Scientist: The target is a tetratricopeptide repeat protein from the Bacteroidota/Chlorobiota group: MSADRLSQLESFYEDDPEDPFTRFALAQEHLKNDDVDEALSFFEELVETDPDYVGTYYHLGKLYERLGRTEEAITTYEQGIEVAREQKDQKNLSELQDAKLKAEGVGFE

The starting design is a 74-residue minibinder: SKELEGMTPAERFEEYAKMAGRKYRKILRESPKGSPEAQKAIENYEILMDKAGKNDYTDEELEALIEELKKVVQ

In silico complex, binder last:
């Protein structure tokens, strides 16, 4: 029986381990619990196994920024921009472009 | 349905929660990103996680939750 939200997400993961949304939700839940290493691991795995899951790139990039890994954040946003552009996903494209500009323009000067 | 026969209310709730989760994830896979359908599915998935993550329900509360989830998975 699930005792909390993370346990319930783990149960869903065991039920459908290849679903990128469940792995994405696990990463976000770990982040809420301040389990930064676990969140990073799930996001990085998602980029490798499901590179077309565009939702990953914004959150992974923000996590890299939080960790002080700004160059990796910018690279991640650039990857997401390319995916969003190919999918014609204007919402994610706009969000990723804004995040990239903030990481490049404000933080580097 | 026959697979659920003989389960406790807590066990049945978990099975219906899994079924609802699968339905919401299917909607997310099949819906355009950012669509109203995708956004609603995300919201409902979050609500499902919150409800299923609690462990302090009475049997009566579980039966009521099961009835709500049956409507979702139909």
């Amino acid at each position: 029986m699930s005792a909390d939200r993370l346990s319930q997400l783990e149960s869903f993961y065991e039920d459908d381990p290849e679903d990128p949304f469940t792995r994405f939700a696990l990463a976000q839940e770990h982040l809420k619990n301040d389990d930064v290493d676990e969140a990073l691991s799930f996001f990085e795995e998602l980029v490798e196994t499901d590179p077309d899951y565009v939702g990953t790139y914004y959150h992974l990039g923000k996590l890299y920024e939080r960790l002080g890994r700004t160059e990796e954040a910018i690279t991640t946003y650039e990857q997401g921009i390319e995916v969003a552009r190919e999918q014609k996903d204007q919402k994610n494209l706009s969000e990723l472009q804004d995040a990239k500009l903030k990481a490049e323009g404000v933080g580097f000067e | 349905s026959k697979e659920l026969e003989g389960m406790t209310p807590a066990e049945r709730f978990e099975e219906y929660a899994k079924m609802a989760g699968r339905k919401y994830r299917k909607i997310l896979r099949e819906s355009p990103k950012g669509s109203p359908e995708a956004q609603k599915a995300i919201e409902n998935y979050e609500i499902l996680m919150d409800k299923a993550g609690k462990n302090d329900y009475t049997d009566e509360e579980l039966e009521a939750l099961i009835e709500e989830l049956k409507k979702v998975v139909q």

What does the site look like?

Colleague: The target offers hydrophobic Leu9, Phe12 and Phe21 on its helices, along with Arg5, Gln8 and Asp15. Its loops add Asp16, Asp19, Asp52, Tyr53 and Asp89, among others. All structures and binding changes here are computed predictions, not observations.

Scientist: As a first step, does Glu14→Tyr/Gly53→Arg make this design a weaker binder?

Colleague: Yes, it is predicted to be weaker. The mutations put an aromatic ring on binder helix 1 and a long, positive side chain on helix 2. Neither design can be placed reliably on the target, so contacts cannot explain the result. The start remains the parent sequence.

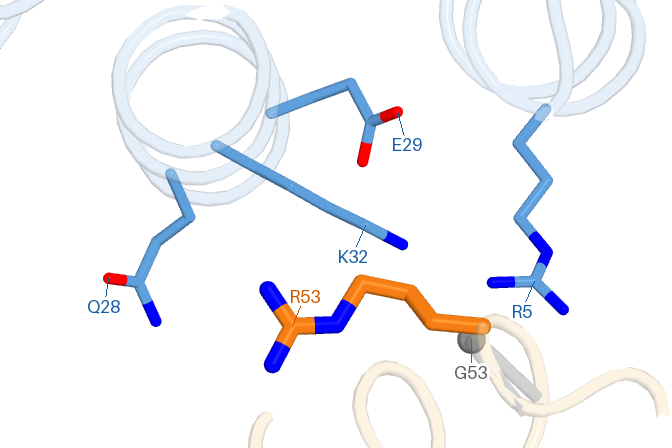
Gly53→Arg near target Arg5, Gln28, Glu29 and Lys32, with the old binder laid onto the new pose, the old side chain gray, the new one orange and target residues blue. Here and below, any dashes link polar atoms that lie close in one sampled model; the text counts only contacts that most of the models share.

Scientist: Does Ala17→Val/Tyr45→Leu confer improved recognition of the target?

Colleague: Yes, predicted recognition improves greatly, and this becomes the parent sequence. There is now a well-defined pose, with binder Val17 against target Phe12 and binder Leu45 against target Phe21. Branched aliphatic side chains plausibly suit those rings, though neither mutation can be credited alone.

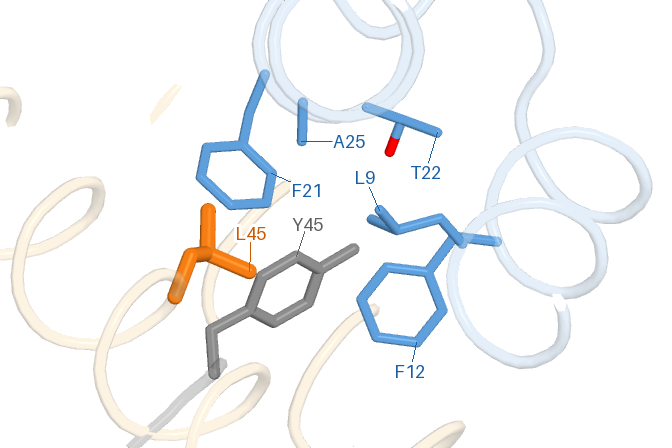
Tyr45→Leu among target Leu9, Phe12, Phe21, Thr22 and Ala25.

Scientist: Briefly: Glu14→Gln and binding?

Colleague: Essentially no predicted effect, so the parent sequence stays. Binder Glu14 only grazes target Gln8, whereas glutamine hydrogen-bonds to it. Meanwhile, binder Ile42 loses its packing against target Tyr53, which may offset the gain.

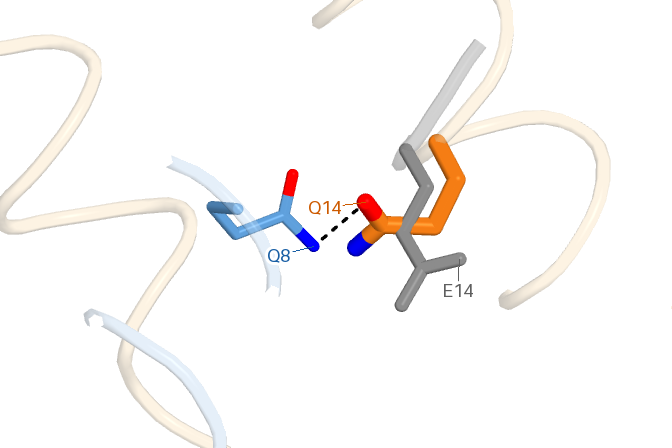
Glu14→Gln beside target Gln8.

Scientist: How would you characterise the impact of Gly53→His on the bound state?

Colleague: The modelled bound state is strongly destabilised. The glycine, on binder helix 2, just brushes target Arg5, and histidine brushes target Asp4 and Arg5. Such light contacts do not explain the loss, although there may be too little room for a ring.

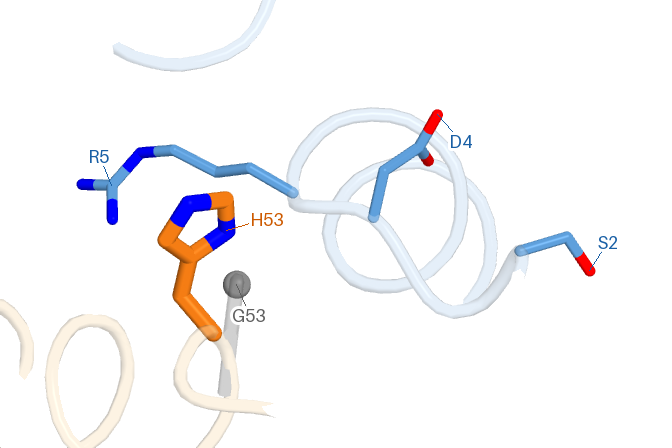
Gly53→His near target Ser2, Asp4 and Arg5.

Scientist: Would Arg25→Ile/Gly34→Thr likely compromise the binder's hold on the target?

Colleague: Yes, it is expected to do so severely, and no reliable pose remains. In the parent sequence, Arg25 lies against target Phe12 and Asp19 and forms salt bridges with target Asp15 and Asp16, which isoleucine cannot do. Binder Gly34 sits in a loop skimming target Gln87, where threonine could restrict the backbone. Either mutation might be responsible.

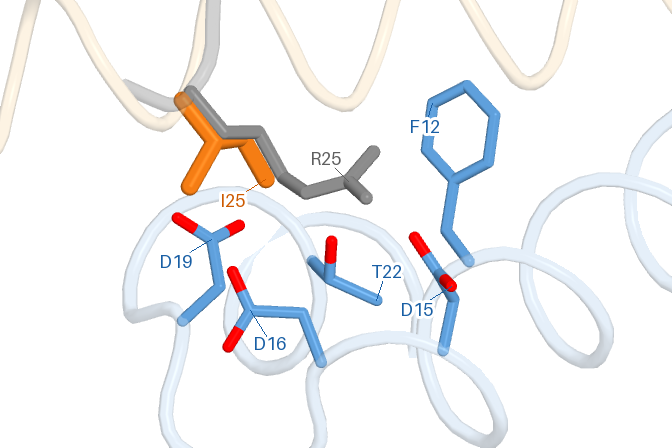
Arg25→Ile, laid onto the parent's pose, with target Phe12, Asp15, Asp16 and Asp19.

Scientist: Does Val17→Asn/Glu46→Phe make it a weaker binder?

Colleague: Yes, far weaker in the prediction, and its placement becomes uncertain. Asparagine puts a polar amide where binder Val17 meets target Phe12. Phenylalanine adds bulk and removes a charge where binder Glu46 lightly touches target Phe21. Both could be costly, but this step cannot separate them.

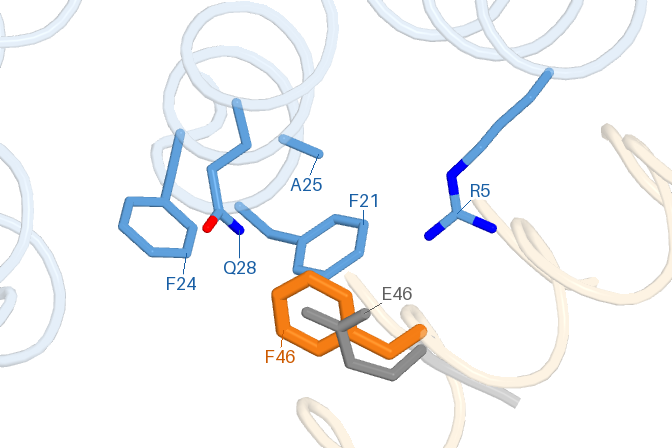
Glu46→Phe, laid onto the parent's pose, with target Arg5, Phe21, Phe24 and Gln28.

Scientist: Does Glu46→Lys confer improved recognition?

Colleague: No, predicted recognition worsens sharply. Glutamate's light touch on target Phe21 gives way to no lasting contact. Binder Val17 also leaves target Phe12, and binder Arg25 loses its salt bridge to target Asp16. With target Arg5 nearby, reversing the charge may cause repulsion that unsettles the wider interface.

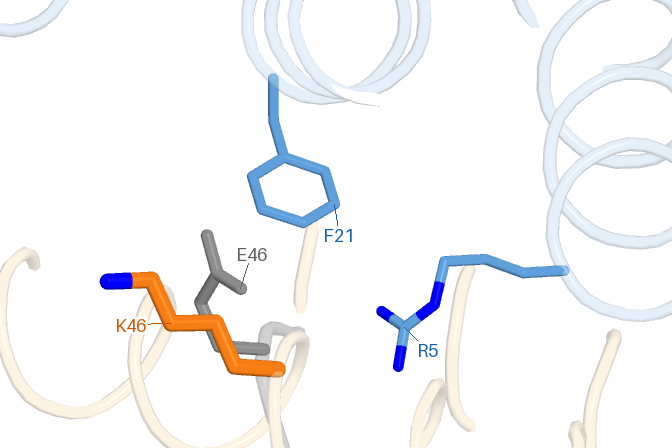
Glu46→Lys near target Arg5 and Phe21.

Scientist: Briefly: Leu45→Phe/Gly53→Leu and binding?

Colleague: The pair greatly impairs predicted binding and leaves no dependable pose. A rigid ring replaces binder Leu45 against target Phe21, and a bulky side chain replaces binder Gly53 beside target Arg5. Crowding at either position is possible, and it would fit the histidine result at binder position 53.

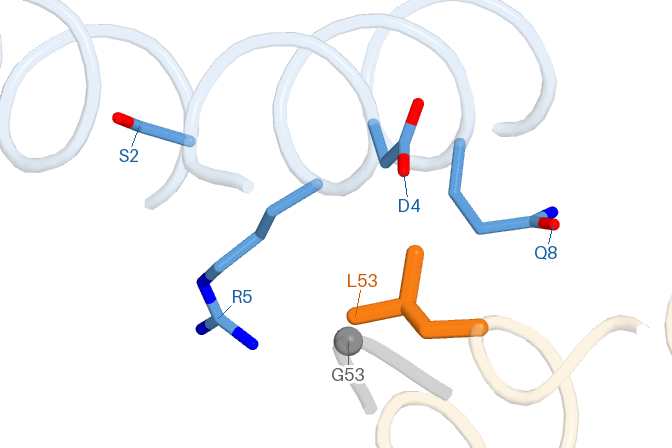
Gly53→Leu near target Ser2, Asp4, Arg5 and Gln8.

Scientist: How would you characterise the impact of Arg25→Leu on the bound state?

Colleague: The computed bound state is heavily destabilised, with no trustworthy pose. This step isolates binder position 25. Leucine could offer hydrophobic surface to target Phe12, but it cannot replace the salt bridges to target Asp15 and Asp16. That acidic patch seems to need arginine's charge and reach.

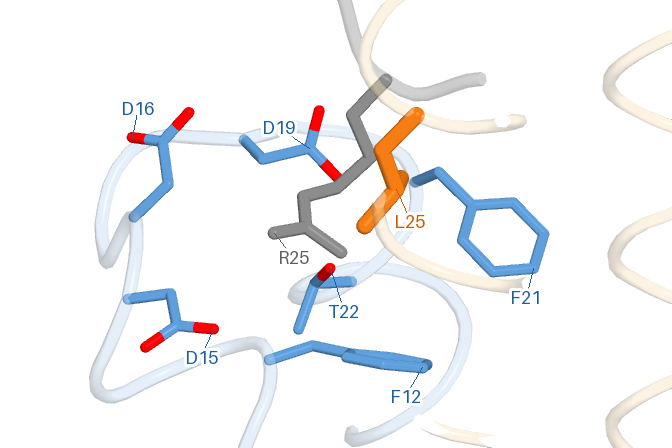
Arg25→Leu with target Phe12, Asp15, Asp16 and Asp19.

Scientist: Would Lys33→Tyr likely compromise the hold?

Colleague: Yes, the predicted hold loosens. Lys33, in the binder's loop, rests against target Asp52, whereas tyrosine lies on target Tyr53 and Val54. Binder Leu28 now reaches target Phe21, binder Ile42 moves there from target Tyr53, and binder Arg29 pairs with target Asp19. However, binder Asp50 loses its salt bridge to target Arg5. The interface appears to shift, and the new contacts apparently fail to compensate.

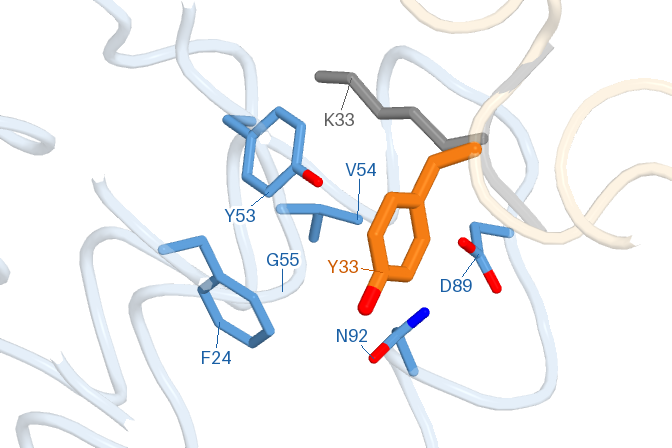
Lys33→Tyr near target Phe24, Tyr53, Val54 and Asp89, with the old binder laid onto the new pose.

Scientist: Does Met49→Leu make it a weaker binder?

Colleague: No, a stronger one by prediction, and it becomes the parent sequence. Met49, on binder helix 2, contacts target Leu9, Phe12 and Phe21 and has a backbone hydrogen bond with target Arg5. Leucine keeps those hydrophobic partners and trades the bond for packing against target Arg5 and Gln8. Its compact, less flexible side chain may fit this patch better. Elsewhere, binder Lys33 gains contact with target Gln87, while binder Ile42 leaves target Tyr53.

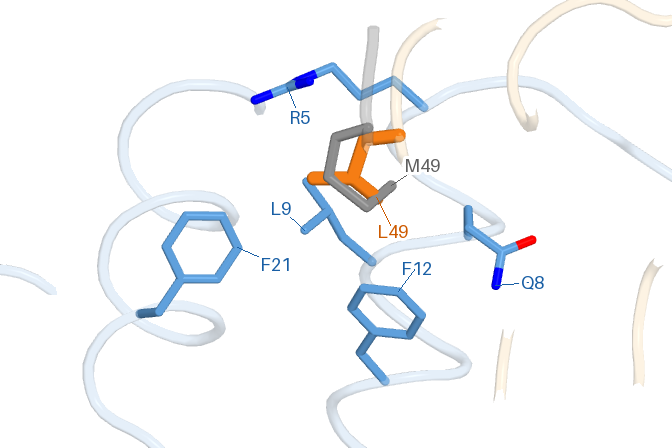
Met49→Leu among target Arg5, Gln8, Leu9, Phe12 and Phe21.

Scientist: Does Ala52→Asp confer improved recognition?

Colleague: No, modelled recognition is much worse. Both residues sit against target Gln8 from binder helix 2, but the variant loses the salt bridge between binder Arg29 and target Asp16. The local contact explains little, though partly burying a carboxylate could be costly.

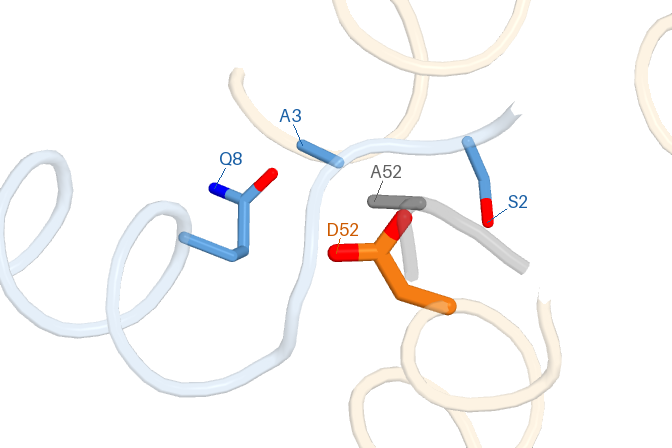
Ala52→Asp beside target Ser2, Ala3 and Gln8.

Scientist: Briefly: Arg22→Asn and binding?

Colleague: It badly impairs predicted binding. Arg22, on binder helix 1, lies against target Asp15 and forms a salt bridge with it, while the shorter, neutral asparagine makes only a hydrogen bond. Binder Arg25 swaps its bridge to target Asp16 for one to Asp19, losing its packing there, and binder Lys33 leaves target Gln87. Again, the acidic patch seems to favor a long, positive side chain.

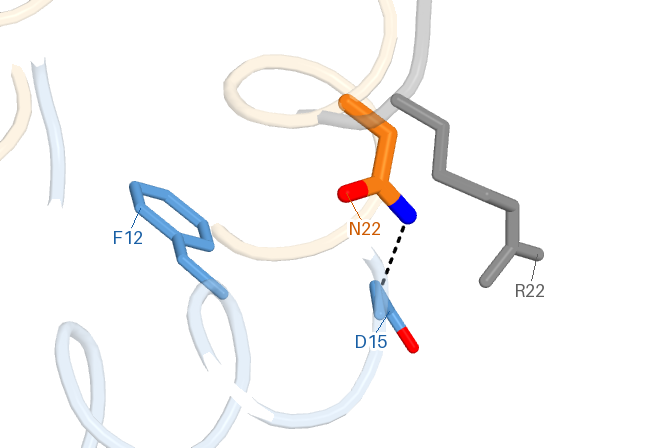
Arg22→Asn beside target Phe12 and Asp15.

Scientist: How would you characterise the impact of Glu14→Gln on the bound state of the current parent sequence?

Colleague: The predicted bound state is stabilised, and the mutation is carried forward. Here binder Glu14 has no persistent target contact, while glutamine again hydrogen-bonds to target Gln8. The same mutation is about neutral alongside binder Met49, so its value seems to depend on Leu49, which also touches target Gln8. This parent also has no packing between binder Ile42 and target Tyr53 to lose.

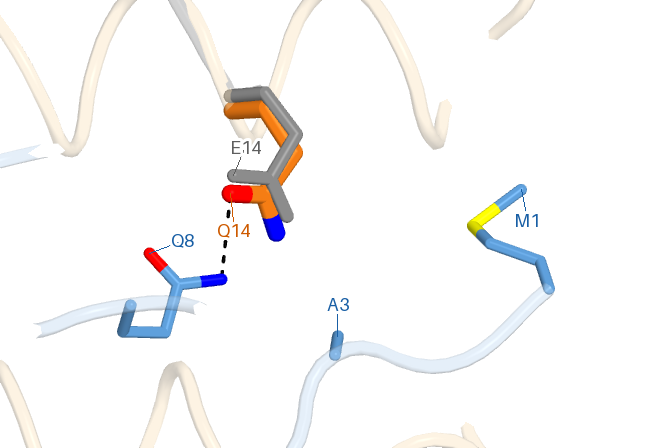
Glu14→Gln near target Met1, Ala3 and Gln8.

Scientist: Would Gln14→Leu likely compromise the hold?

Colleague: Yes, the expected hold is far weaker, and the pose becomes uncertain. Leucine is of similar size, but its side chain cannot hydrogen-bond to target Gln8, which suggests that the polar amide matters.

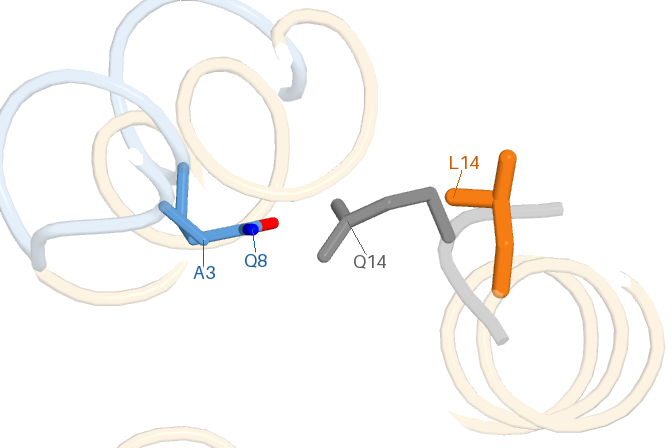
Gln14→Leu, laid onto the parent's pose, with target Ala3 and Gln8.

Scientist: Does Gln39→Lys make it a weaker binder?

Colleague: No, predicted binding is about unchanged, so the parent sequence stays. Gln39, on binder helix 2, scarcely reaches target Asp89. Lysine forms a salt bridge with it, and binder Ile42 regains target Tyr53. The bridge may only repay the cost of shedding water and ordering the lysine.

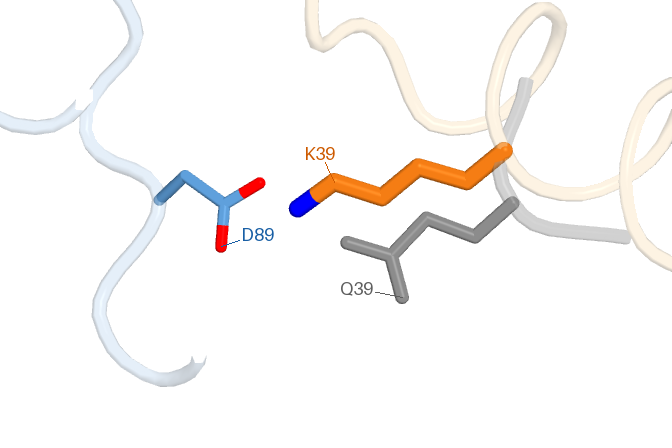
Gln39→Lys beside target Asp89.

Scientist: Does Leu49→Glu confer improved recognition?

Colleague: No, computed recognition worsens greatly, with no reliable pose. Binder Leu49 nestles among target Arg5, Gln8, Leu9, Phe12 and Phe21. Burying a charge in that largely hydrophobic patch probably costs more than pairing with the arginine could return.

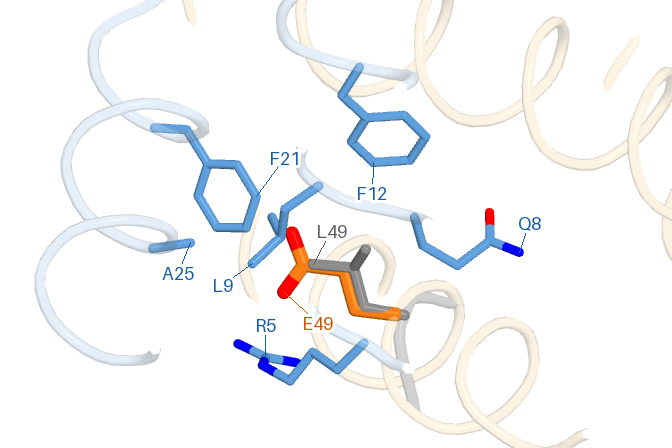
Leu49→Glu, laid onto the parent's pose, among target Arg5, Gln8, Leu9, Phe12 and Phe21.

Scientist: Which design ranks best overall?

Colleague: The one carrying Glu14→Gln/Ala17→Val/Tyr45→Leu/Met49→Leu, which has a confidently modelled interface and is predicted to bind far better than the start: SKELEGMTPAERFQEYVKMAGRKYRKILRESPKGSPEAQKAIENLEILLDKAGKNDYTDEELEALIEELKKVVQ

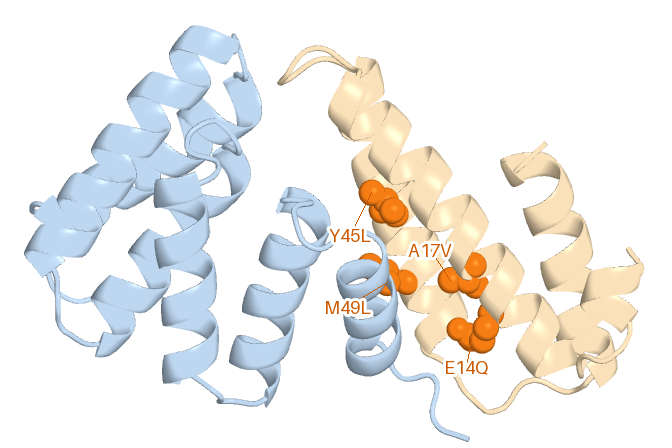
The whole final complex, with the target pale blue, the binder pale orange and side chains that differ from the start as orange spheres.

Scientist: So what does this target want from a binder?

Colleague: The predictions favor an aliphatic centre: binder Val17 on target Phe12, binder Leu45 on target Phe21, and binder Leu49 against both rings and target Leu9. Beside it, they favor long, positive side chains, with binder Arg22, Arg25 and Arg29 bridging to the target's Asp15 and Asp16 patch. Target Gln8 takes hydrogen bonds from the binder's Gln14 amide and Ala52 backbone. Binder Glu46 pairs with target Arg5 in the final design, and binder Lys33 rests on target Asp52 and Gln87.

On the binder, the predictions argue against replacing Arg22 or Arg25 with shorter neutral residues, reversing the charge at 46, or placing an acid at 49 or 52. They also disfavor leucine at 14, tyrosine at 33 and probably any bulk at 53, although only histidine is tested alone there.